Tuning a nanobody against a HypC-family chaperone

How do you grip a surface that is mostly greasy side chains and loop backbone? The hydrophobic groups need close-fitting cover, and any backbone buried along with them needs a hydrogen-bond partner to replace water. That is the problem posed by this site on a bacterial HypC/HybG/HupF family hydrogenase formation chaperone.

Target: MCMAIPSQIRSIDGVNATVECFGVSRVVNLMLLPEPAAVGDYVIVQAGGFAMEKLEPADALEALDYFARVLVEP

Starting nanobody: QVQLVESGGGLAKPGGSLRLSCVATGTSSIPPDMGWYRQAPGKDRELVAEIDIFGGTNYADSVKGRFTISRDDAKNAVYLQMSDLKSEDTAVYYCNIALLKRRGGRIYMEEYWGQGTRVTVSS

Predicted complex (target, then binder):
Amino acid sequence: MCMAIPSQIRSIDGVNATVECFGVSRVVNLMLLPEPAAVGDYVIVQAGGFAMEKLEPADALEALDYFARVLVEP
Amino acid sequence: QVQLVESGGGLAKPGGSLRLSCVATGTSSIPPDMGWYRQAPGKDRELVAEIDIFGGTNYADSVKGRFTISRDDAKNAVYLQMSDLKSEDTAVYYCNIALLKRRGGRIYMEEYWGQGTRVTVSS
């Protein structure tokens, strides 16, 4: 779940991170991420629960705002 | 009220094909994530396939190359084309969708589950 929507890293434990996406927390694997990750970073989580890409905060927030406006049921 | 209606299950022979359908009613929103899970007797529910709003997919290793997930957002539907069926594919198949909802001024992702459709593969 949340494969297209940016998730924010809330904590890191070894190669795993807890991320949050619209109130849903998950454990994802960081081993495929091409850059070091830190708490507060935004990532795209792909199939299988791996973070694949880190986003700049402005881009992540823009994407989150877009999904909130377009996909939210009143 | 959001409801998921699955169909397309039934009896198949090894090597056969089935197409599962799941239609969401009670919502006009497009789900960011949709998927299929299955549960065989005595086993835990497991992911079979999932698809995001941009068409990105994930498959369990056991079904790669045999099953194809797709979505039709105009109908609020997700499909699972199952080919080259094996006895190991026998299970109840559940569709799952996620929707973004506003509650108390905040936006949350909520999951919804179908009641399941049975697939039996036997000779």

All structures here are computed, and every verdict on binding is a prediction, with nothing measured. Numbering runs sequentially along each chain, without an antibody scheme.

At the start, the binder's D33 and E50 hydrogen-bond to the target's N-terminal backbone. Binder L100 and I107 cover a hydrophobic patch around target F22 and V72, while binder K101 forms a salt bridge with target E73. Each step makes substitutions in the best binder so far, the incumbent.

The first step pairs N58G in CDR2 with Y108Q in CDR3, and their predicted effect is to strengthen binding greatly. Both positions give up contact: 58 with target A47, and 108 with target G23. However, the binder's framework L47 now reaches target A47, and its M109 trades target C2 for V24. Smaller side chains may let the surfaces settle together, though neither substitution can be credited separately. This becomes the incumbent.

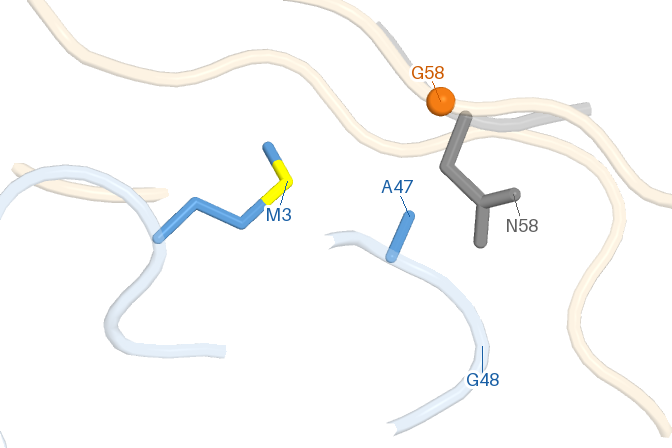
N58G beside target M3, A47 and G48, with the old side chain gray, the new one orange and target residues blue. Here and below, any dashes link polar atoms that lie close in one sampled model; only those that persist from model to model count as bonds in the text.

With S29G in CDR1 and M109Y in CDR3, the binder is expected to bind less tightly. Glycine withdraws from target E73. Tyrosine reaches target M1, C2 and I5 and hydrogen-bonds to the C2 backbone, but lacks methionine's backbone pairing with target F22. Either loss could be responsible, and the pair is dropped.

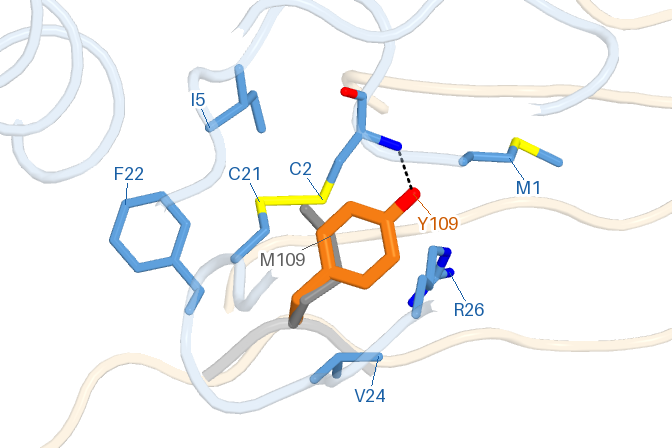
M109Y among target M1, C2, I5, F22 and V24.

For the S29P and K101N variant, predicted affinity declines sharply. No reliable complex emerges, so there are no new contacts to read. Both original residues touch target E73; asparagine cannot supply the lysine's salt bridge, and proline may constrain CDR1. The incumbent stays.

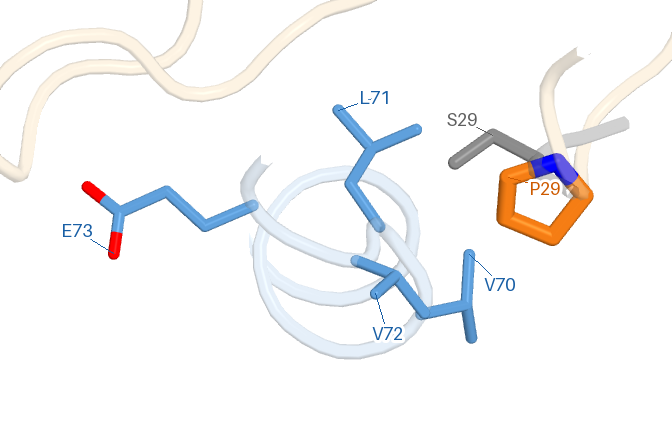
S29P near target L71, V72 and E73.

After S29R alone, the modelled interface is plausibly less stable. Arginine extends along target L71, V72 and E73 and adds hydrogen bonds, yet binder K101 loses its salt bridge to E73. That exchange may be a poor one, and it is not kept.

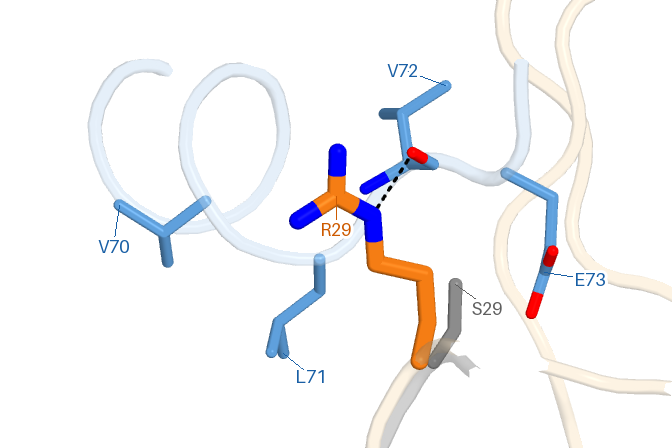
S29R alongside target V70, L71, V72 and E73.

The variant combining F54Q in CDR2 and I107K in CDR3 may well bind far less tightly, by prediction, than the incumbent. Glutamine keeps target A4 but loses F67, which binder L100 also releases. Lysine occupies isoleucine's place against target F22, A68 and V72, putting a charge among hydrophobic groups. Both probably suit this patch poorly, and both are discarded.

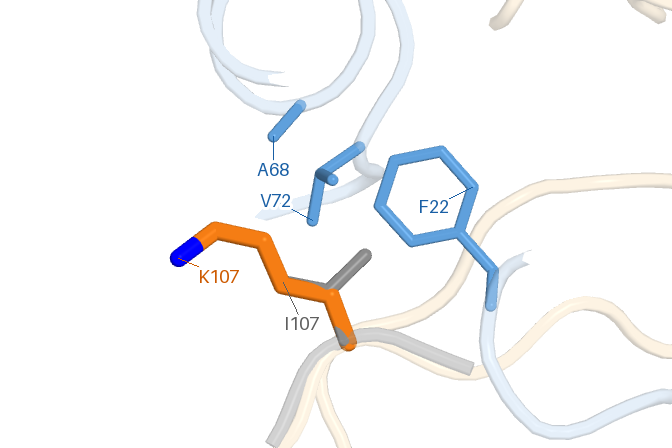
I107K facing target F22, A68 and V72.

Next come D33I in CDR1 and Q108V, which are predicted to weaken binding greatly. Isoleucine still touches target M1 and C2, but cannot replace aspartate's hydrogen bonds to the backbone of C2 and M3. Position 108 only grazes target F22 either way, so I suspect the unpartnered backbone matters more. Neither is kept.

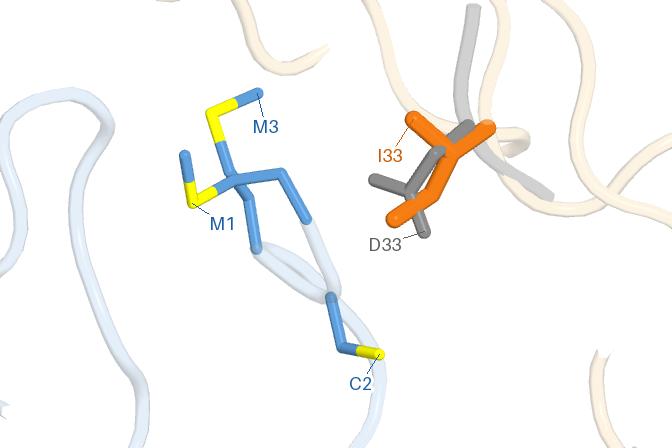
D33I next to target M1, C2 and M3.

With M109R, the binder is expected to bind much less tightly, and no dependable pose is found. The methionine lies against target F22 and V24, where a charged group is probably costly to bury. The incumbent stands.

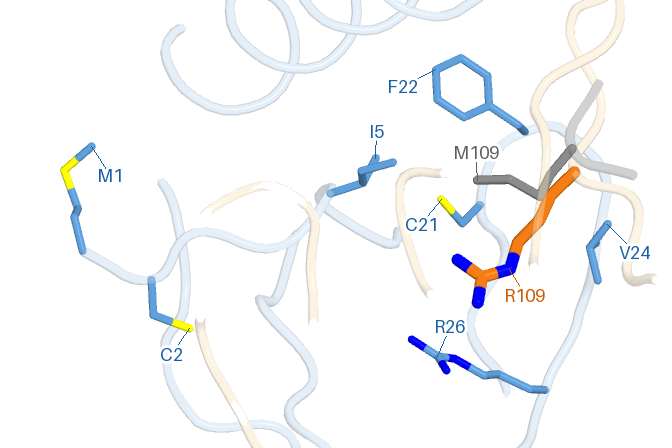
M109R with target M1, C2, I5, F22 and V24.

For S29R and M109Y together, computed affinity improves. Tyrosine now contacts target M1, C2, F22 and V24, hydrogen-bonding to the C2 backbone while preserving the F22 pairing. Arginine lies along target L71 and E73, and binder S28 and L99 also engage E73. Since S29R alone loses ground, tyrosine evidently helps in this setting, although it does not rescue the G29 variant. Rejected substitutions can work in different company, and this pair joins the incumbent.

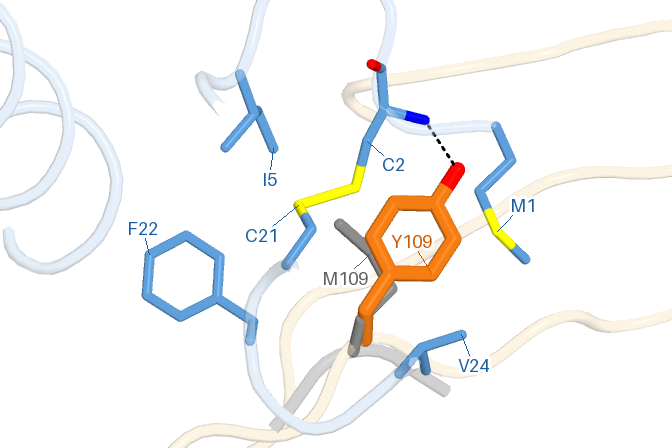
M109Y beside target M1, C2, F22 and V24.

After T27H in CDR1, the computed interface is plausibly less stable. Both residues merely brush target E73, so the effect looks indirect. Binder S28 loses a hydrogen bond to E73, L100 loses target I5, and Y109 loses side-chain contact with target F22. Gains at target A47 and P74 apparently do not compensate, so threonine stays.

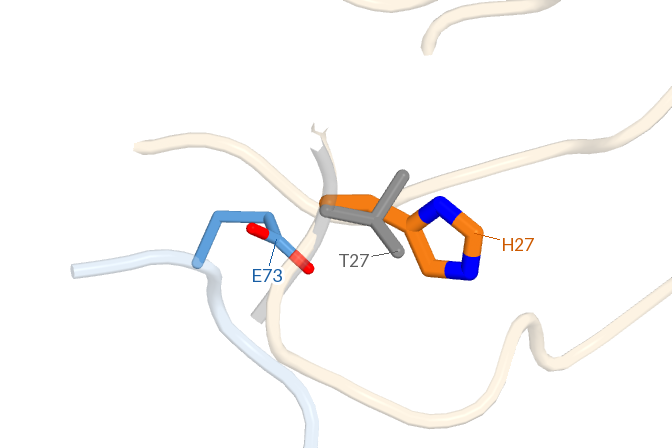
T27H near target E73.

A variant with P32Y in CDR1 and E111Q in CDR3 may well bind far less tightly, according to the prediction. It yields no trustworthy pose. Proline fits against target I5 and L71, whereas the glutamate hardly reaches target M1, so crowding by tyrosine is my tentative explanation. The pair is set aside.

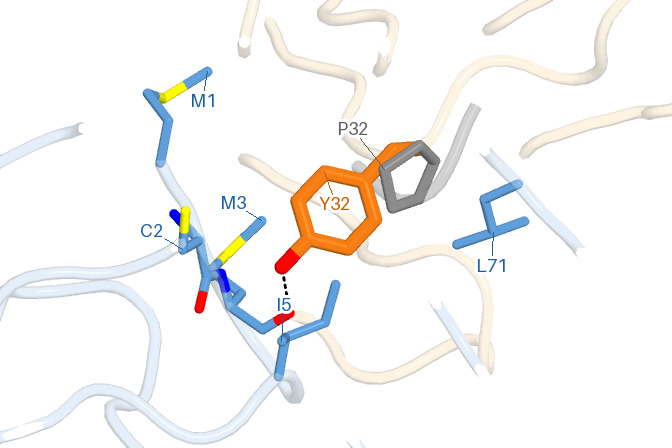
P32Y with target M1, M3, I5 and L71.

What I30R in CDR1 does to predicted binding is strengthen it. Old and new side chains both only skim target L71, so direct contacts do not explain the gain. Elsewhere, binder S28 meets target P74 and binder L47 regains target A47, while binder P32 leaves target L71. The arginine is carried forward.

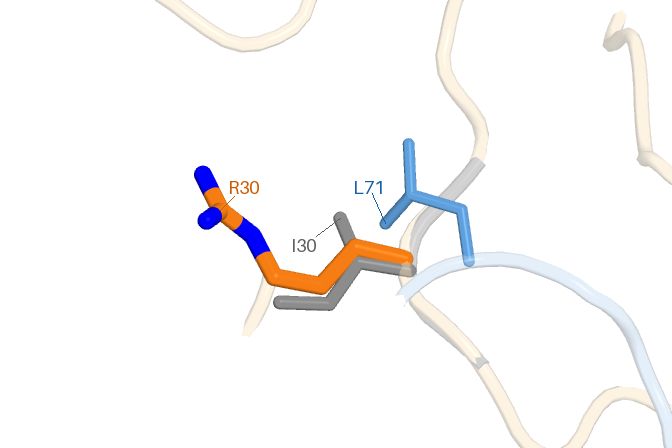
I30R near target L71.

With S28H and P32W, both in CDR1, the binder is expected to bind much less tightly. Tryptophan reaches beyond proline's target I5 to A4, F67, L71 and V72, and hydrogen-bonds to the M3 backbone. Meanwhile, binder positions 28 and 29 lose their backbone hydrogen bonds to target E73. The large ring may displace the loop, though histidine could contribute. Despite the wider contact, the pair is rejected.

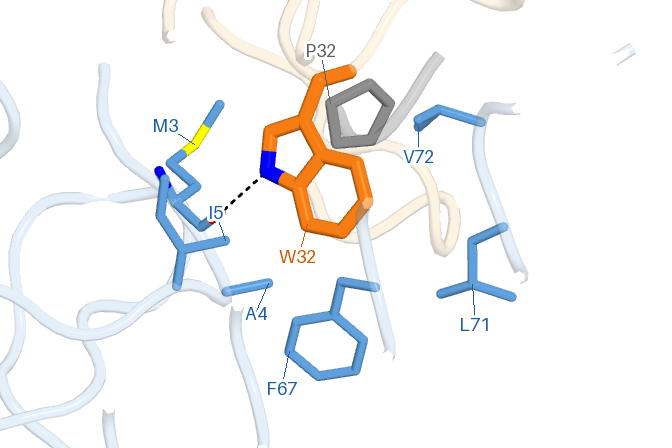
P32W among target M3, A4, I5, F67, L71 and V72.

For the R29S and D33I variant, predicted affinity falls steeply, and no convincing complex forms. It removes both the arginine lying along target L71, E73 and P74 and the aspartate holding the N-terminal backbone. Serine is workable in earlier incumbents, which points towards D33I without isolating it. The incumbent is unchanged.

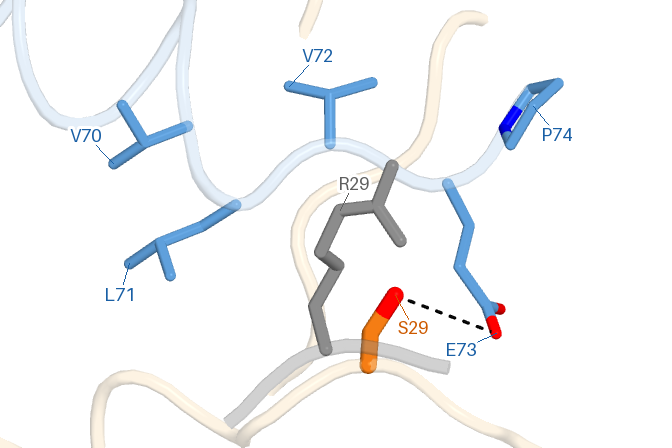
R29S near target L71, E73 and P74.

After S28N and F54Y, the modelled interface is plausibly less stable. Tyrosine keeps phenylalanine's contacts with target A4 and F67. Asparagine loses serine's contact with target P74 and its backbone hydrogen bond to E73, and binder L99 also leaves E73. That loosening is the visible cost, though the added hydroxyl may matter too. Neither is retained.

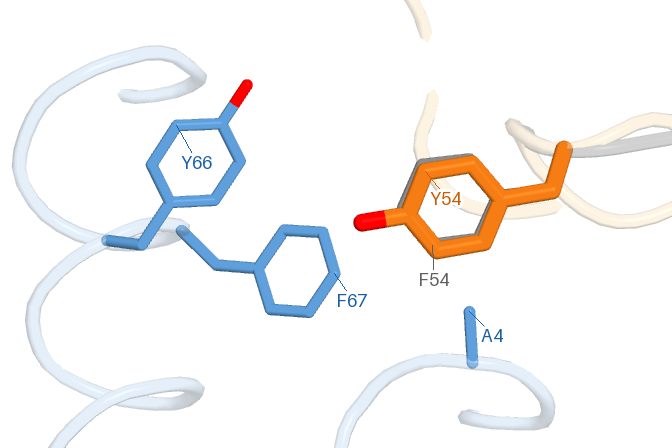
F54Y beside target A4, Y66 and F67.

Taken alone, T57A in CDR2 may well leave predicted binding about as tight as the incumbent's. Threonine scarcely reaches target M3 and alanine makes no consistent contact, so little seems at stake. Threonine remains.

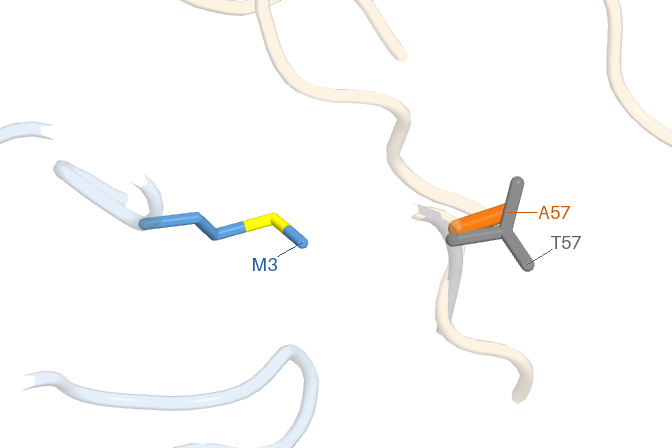
T57A near target M3.

Combining D33N with L100F in CDR3 is predicted to weaken binding greatly, leaving no credible pose. Asparagine removes the charge beside the target's N-terminus. Phenylalanine must fit where leucine already touches target I5, F22, F67, L71 and V72, and may be too bulky. Either could account for the result, and both are dropped.

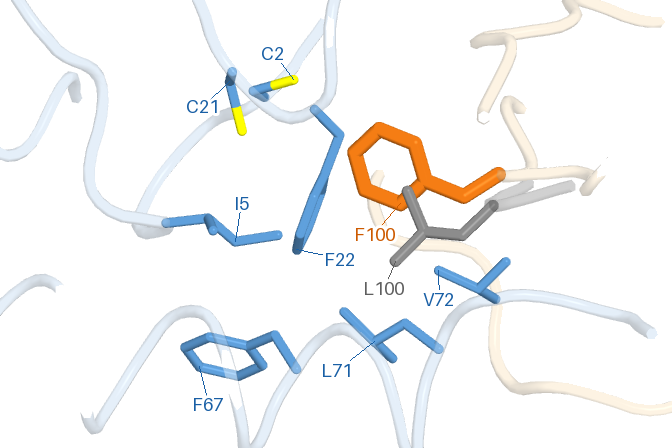
L100F among target I5, F22, F67, L71 and V72.

The best design overall carries S29R, I30R, N58G, Y108Q and M109Y. It has a confidently modelled interface and is predicted to bind far better than the start.

Final nanobody: QVQLVESGGGLAKPGGSLRLSCVATGTSRRPPDMGWYRQAPGKDRELVAEIDIFGGTGYADSVKGRFTISRDDAKNAVYLQMSDLKSEDTAVYYCNIALLKRRGGRIQYEEYWGQGTRVTVSS

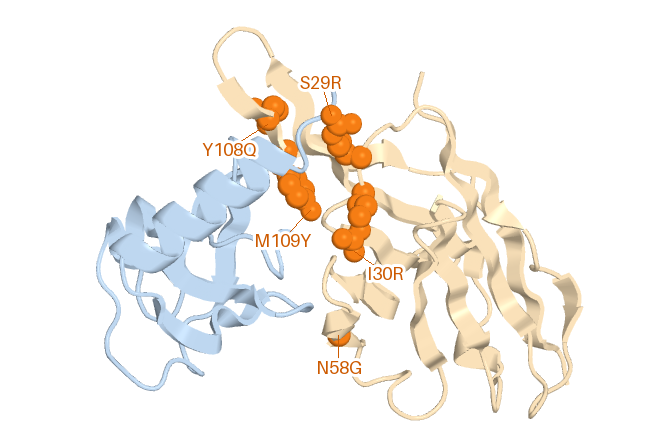
The whole final complex, with the target pale blue, the binder pale orange and side chains that differ from the start as orange spheres.

So what does this target want? At its N-terminus, the predictions favor acidic hydrogen-bond partners, binder D33 and E50, with Y109 covering the adjacent hydrophobic groups while keeping its backbone paired with target F22. Over the target's I5, F22, F67, L71 and V72, they favor fitted nonpolar residues: binder P32, I53, F54, L100 and I107. Along the target's tail, they favor binder S28, R29 and L100 making backbone hydrogen bonds to E73, with R29 paying off alongside Y109. Binder G58 and Q108 are favored as a pair, and R30 for reasons that remain unclear.

The predictions argue against a positive charge at binder 107 or 109, large rings at 32 or 100, polar replacements at 54, and removing the aspartate at 33. Of those warnings, only M109R rests on a single substitution, so hold the others more loosely. Throughout, added contact tends not to pay when existing polar links to the target are lost.